Substitutions in a minibinder against a putative anthocyanidin reductase

The target was a putative anthocyanidin reductase from Cryptomeria japonica.

Target sequence: MHRKGYDEKGSSTKVTAIKDAMRTLLIVETKKDTNFWITTTHDLTSVQVIFALIGDNDIHYQVLKYMQFTLGSIPIVHIEDVSNAHIFLMEHPSAQGRHICSVDSATIKSLKDLLSKQLKTSLKLYEEDSINRYVPFSSKKLLDMGFSYKYSLEHTFEEGIECCKKNKILN

Starting binder sequence: DDEEEEIAAKMIDLAQALADIVRRSDDPKEVVKLAPKLMQDFVNNTPLDQDQKIILVHMLLFVVQRVERRRRRR

Every structure and outcome described here was predicted by computation, and none was measured.

The first variant made the substitution V57E in helix 3 of the starting binder, where valine lay against target Y66, M67 and L71. It underperformed the starting design by a wide margin in silico, and no reliable binding pose emerged. Burying a charge among these largely nonpolar side chains was probably too costly. The starting design remained the template, the best design so far and the basis for the next variant.

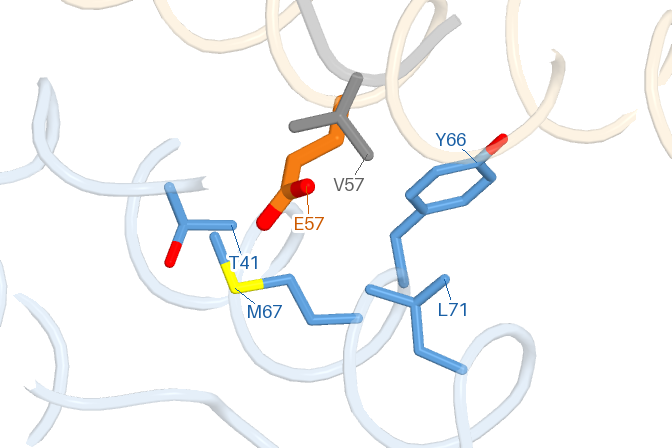
V57E is shown with the old side chain in gray, the new one in orange, and target T41, Y66, M67 and L71 in blue. The close-ups each come from a single predicted structure, whose polar contacts are dashed; the text counts only contacts that most of the models share.

D49P+Q65E changed a loop aspartate with no consistent target contact and a helix 3 glutamine that grazed target L26 and D43. The variant roughly matched the template and was set aside. Neither new residue engaged the target. The binder shifted, gaining some contacts while its F62 lost target L26, so gains and losses may have cancelled.

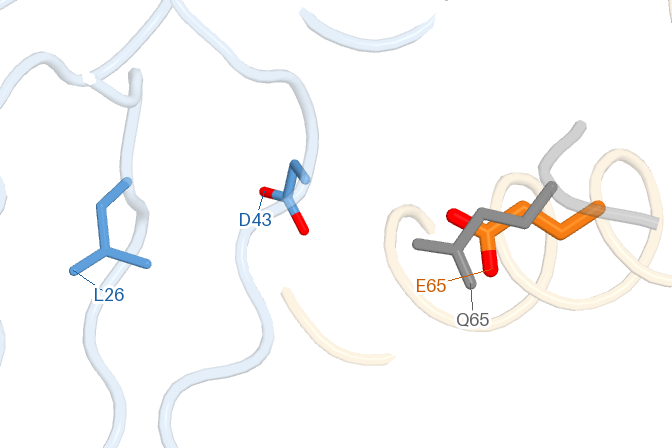
Q65E is shown with target L26 and D43.

I12V shortened a helix 1 residue that brushed target A21. Predicted performance was level with the template, which kept its isoleucine. In a shifted pose, the valine met target I18 and binder L61 reached target V63. Either branched hydrophobic residue seemed adequate here.

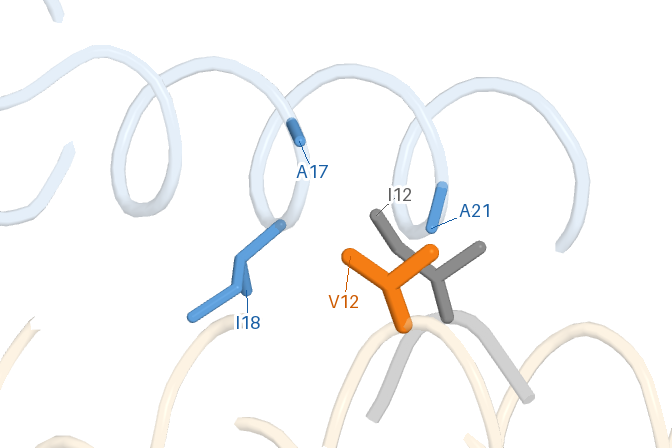
I12V is shown with target A17, I18 and A21.

D51I replaced a helix 3 aspartate that formed a salt bridge with target R98. The result was about even in silico, and the substitution was not kept. Isoleucine rested against target R98 and I100, while the binder moved and its F62 left target L25 and L26. The salt bridge appeared replaceable, perhaps because nonpolar contact compensated.

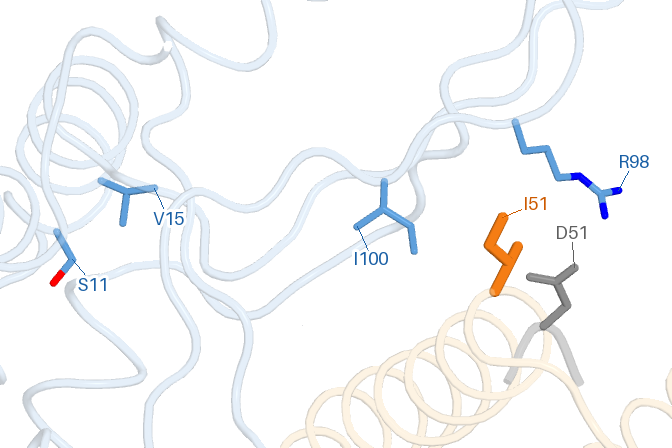
D51I is shown with target S11, V15, R98 and I100.

H58Q+L60F altered two helix 3 residues, a histidine against target M22 and a leucine against target V63 and Y66. This variant outperformed the template in silico and took its place. Binder Q58 only skimmed target L25, whereas F60 retained both of the leucine's partners and added target Q62. As the pose adjusted, binder V57 gained target T70 and binder L61 gained target V63. The aromatic ring plausibly covered this surface better, but neither substitution was tested alone, so the credit belonged to the pair.

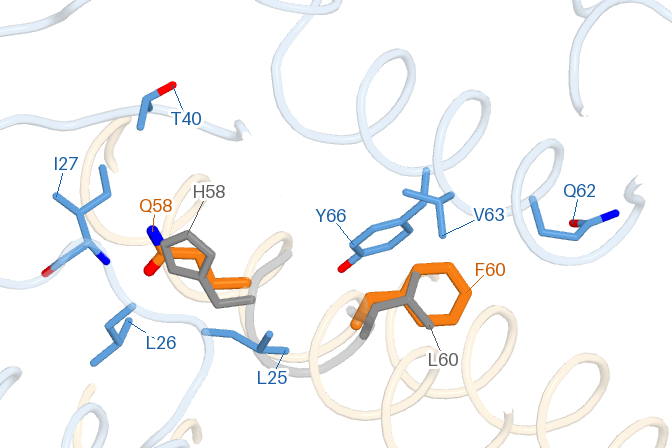
H58Q+L60F is shown with target residues including L25, Q62, V63 and Y66.

Q40R changed a helix 2 glutamine that now lay against target Y66 and F69. It outperformed the template computationally and was carried forward. Arginine touched the same residues, so the contacts alone did not explain the gain. Its long chain and flat, charged tip may have suited the aromatic rings better.

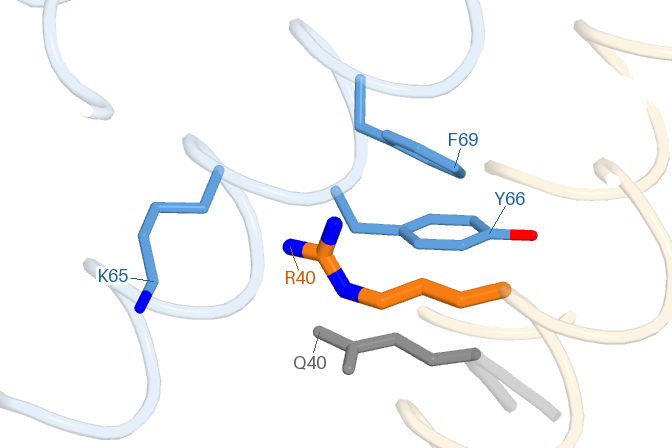
Q40R is shown with target K65, Y66 and F69.

K53R exchanged one positive residue for another in helix 3, where lysine contacted target T70. Outperforming the template in silico, it too was adopted. Arginine kept that contact and added a hydrogen bond to the T70 backbone, and in the shifted pose binder Q50 bonded to the backbone of target L71. These bonds probably outweighed any repulsion from nearby target R133.

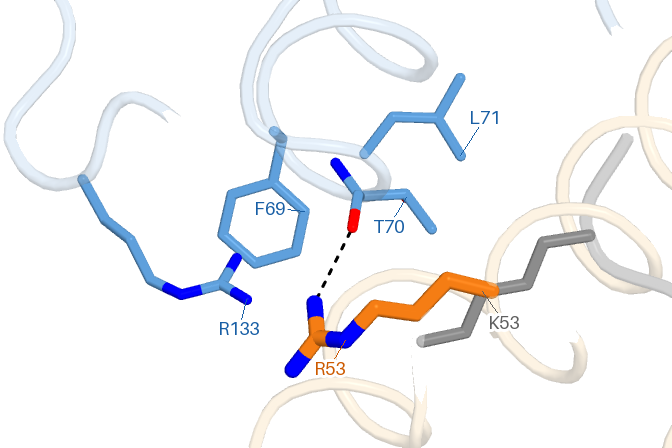
K53R is shown with target F69, T70, L71 and R133.

K29Q+R40Y changed two helix 2 residues, a lysine without a regular target partner and the arginine lying against target Y66 and F69. The pair outperformed the template in silico and became the new one. Binder Q29 remained unengaged. Y40 kept both aromatic partners and formed a hydrogen bond to the backbone of target Y66, while binder N44 reached target F69. Tyrosine offers both a ring and a hydroxyl, which may suit this patch, although its effect was not separated from that of K29Q.

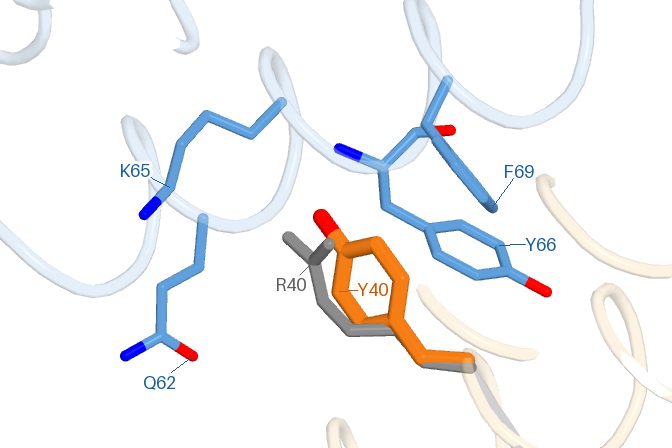
R40Y is shown with target Q62, K65, Y66 and F69, with the old binder laid onto the new pose.

I55D put an acid in helix 3 where isoleucine now made only glancing contact with target I18. The variant underperformed in silico and was dropped. Aspartate formed a salt bridge with target R98, but binder M39 lost its backbone hydrogen bond to target Y66, and binder L56 and N44 lost target Y66 and F69, respectively. The new charge pair apparently could not repay the looser fit around those rings.

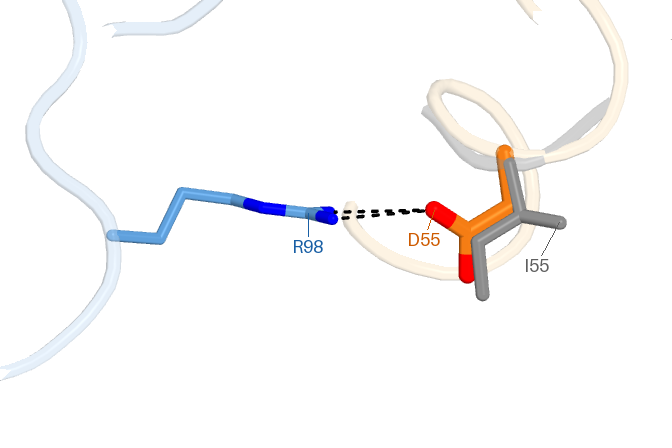
I55D is shown with target R98, with the old binder laid onto the new pose.

V67A trimmed a helix 3 valine that lightly touched target I59. It underperformed the template computationally, so valine stayed. Alanine had no lasting contact, binder Y40 lost its hydrogen bond, and binder N44 and L56 again left the target's aromatic pair. The valine may have helped seat the binder, though the contacts did not show how.

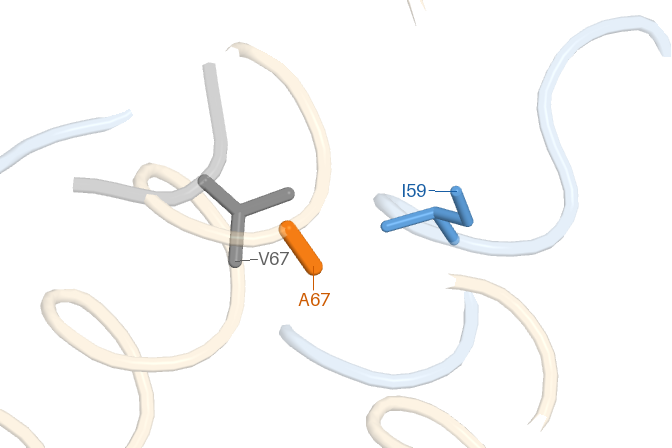
V67A is shown with target I59.

P28A replaced a helix 2 proline that had no stable contact with the target. The prediction was essentially unchanged, and proline was retained. Alanine was similarly unengaged. Elsewhere, a hydrogen bond formed between binder Q65 and target D43 while one between binder E68 and target H60 disappeared, possibly an even trade.

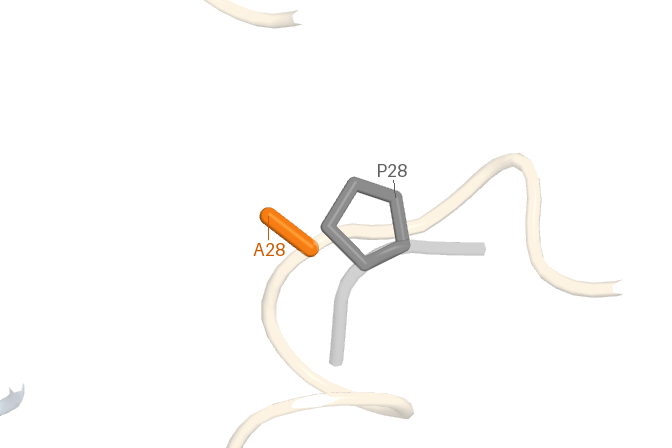
P28A is shown with no target residue close enough to draw.

I54V shortened a helix 3 residue resting on target F137. It performed on a par with the template in silico and was not adopted. Valine still reached F137 and also met target T41, suggesting that the smaller side chain did much the same job.

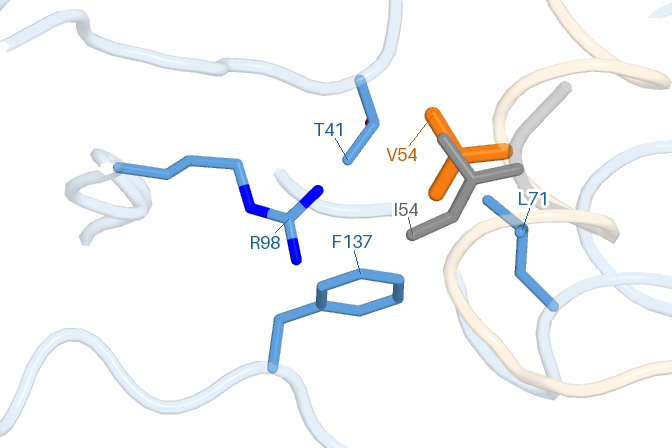
I54V is shown with target T41, L71, R98 and F137.

I55D+L61A combined two helix 3 substitutions, at the isoleucine that grazed target I18 and at a leucine nestled against target D43, L44 and V63. The combination underperformed in silico and was discarded. Binder D55 again paired with target R98, but A61 held none of the leucine's contacts, and binder F60 lost target Q62. Removing the leucine probably left a gap, but I55D had already underperformed alone, so the cost of L61A remained uncertain.

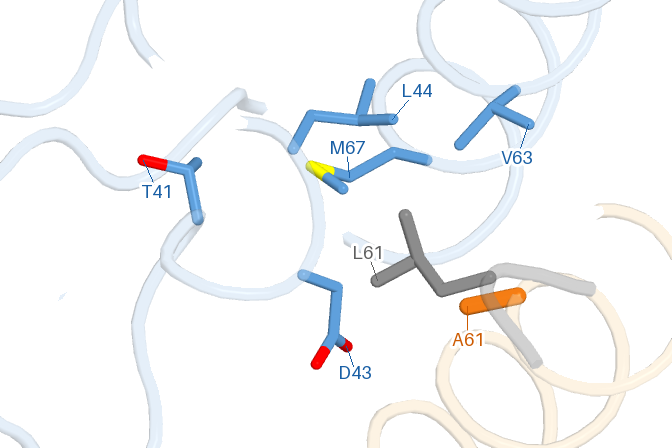
L61A is shown with target T41, D43, L44, V63 and M67.

R53L replaced the helix 3 arginine that bonded to the backbone of target T70 and sat near target R133. In silico it underperformed the template, which kept arginine. Leucine touched target T70 and Y134, but its side chain could not donate a hydrogen bond. The pose moved, and binder Y40 and Q50 also lost their bonds to the target backbone. Together with the earlier lysine comparison, this suggested that arginine's reach and bonding geometry mattered more than avoiding a like charge.

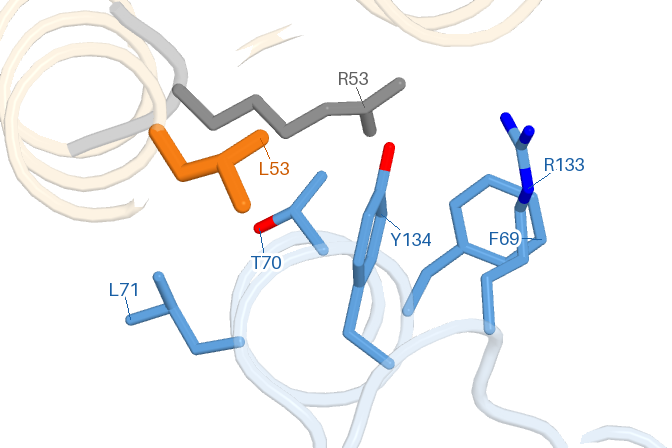
R53L is shown with target F69, T70, L71, R133 and Y134.

R66A removed a long, charged side chain from binder helix 3 that had no persistent target partner. The variant tied with the template computationally and was left aside. Alanine found no partner either, consistent with a position outside the interface.

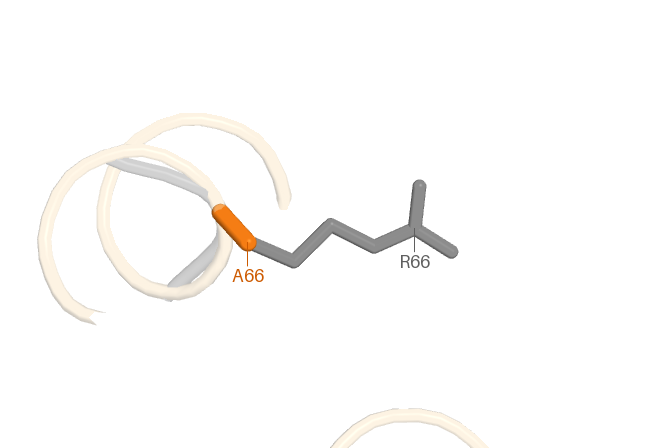
R66A is shown with the old binder laid onto the new pose and no target residue close enough to draw.

R66Q gave the same unengaged binder position a neutral, polar residue. Predicted performance again hardly moved, and the template stood. Glutamine also made no regular contact, so neither size nor charge seemed important among the residues tried here.

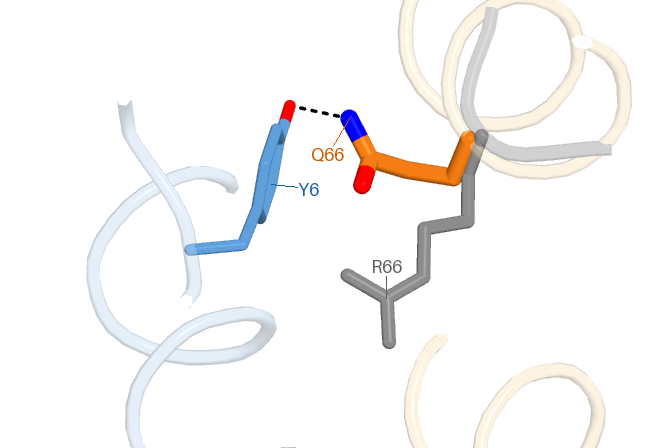
R66Q is shown with target Y6, with the old binder laid onto the new pose.

Y40N+V63W changed the helix 2 tyrosine that bonded to target Y66 and lay against Y66 and F69, along with a helix 3 valine that brushed target L25. The variant heavily underperformed in silico and was rejected. Binder N40 retained only target F69, and W63 found no settled contact. The pose shifted, with binder N44, L56 and F60 losing target F69, Y66 and Q62, respectively. Loss of the tyrosine ring, the bulk of tryptophan, or both could have been responsible.

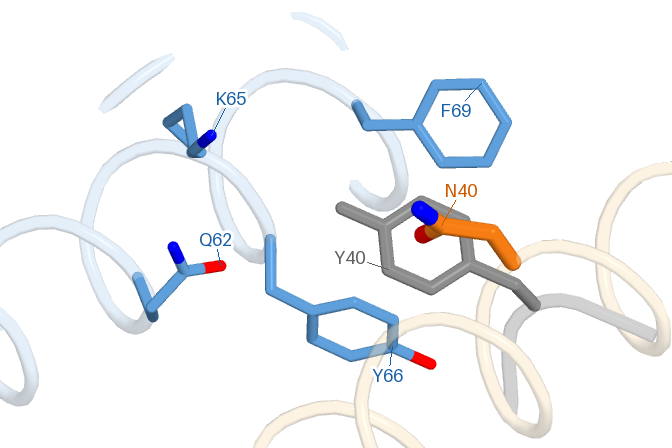
Y40N is shown with target Q62, K65, Y66 and F69.

The best design overall was the template established by K29Q+R40Y. It carried K29Q+Q40Y+K53R+H58Q+L60F relative to the starting binder, which it far outperformed in silico, and its interface was predicted with confidence.

Final binder sequence: DDEEEEIAAKMIDLAQALADIVRRSDDPQEVVKLAPKLMYDFVNNTPLDQDQRIILVQMFLFVVQRVERRRRRR

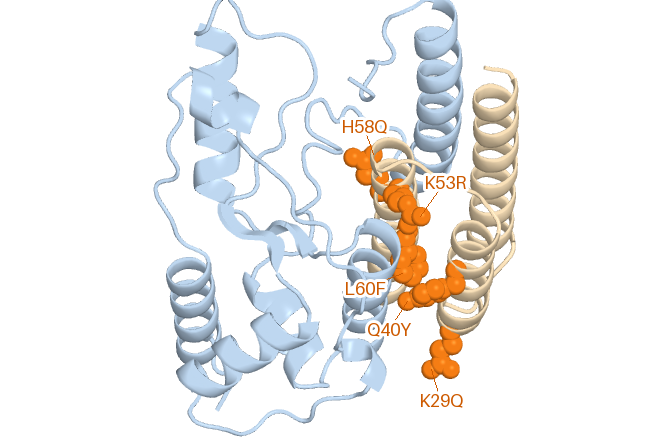
The final complex is shown with the target in pale blue, the binder in pale orange, and side chains that differ from the start as orange spheres.

The predictions favored a binder that covered the target helix from I59 to L71 with nonpolar and aromatic side chains. At the center, binder position 57 suited a hydrophobic residue such as valine against target Y66, M67 and L71. The best design surrounded it with phenylalanine at 60, leucine at 61 and tyrosine at 40, although the evidence for each came from paired substitutions. At binder position 53, arginine bonded to the target backbone and was preferred to both lysine and leucine. Binder M59 and F62, never varied, extended the nonpolar contact to target M22 and, for F62, L26.

Binder positions 12 and 54 accepted either isoleucine or valine, and 28, 51 and 66 tolerated the substitutions tried. The predictions argued against an acid at 55 and especially at 57, against trimming V67 to alanine, and against Y40N+V63W. Above all, they favored preserving the fit around target Y66 and F69, even over gaining a salt bridge elsewhere.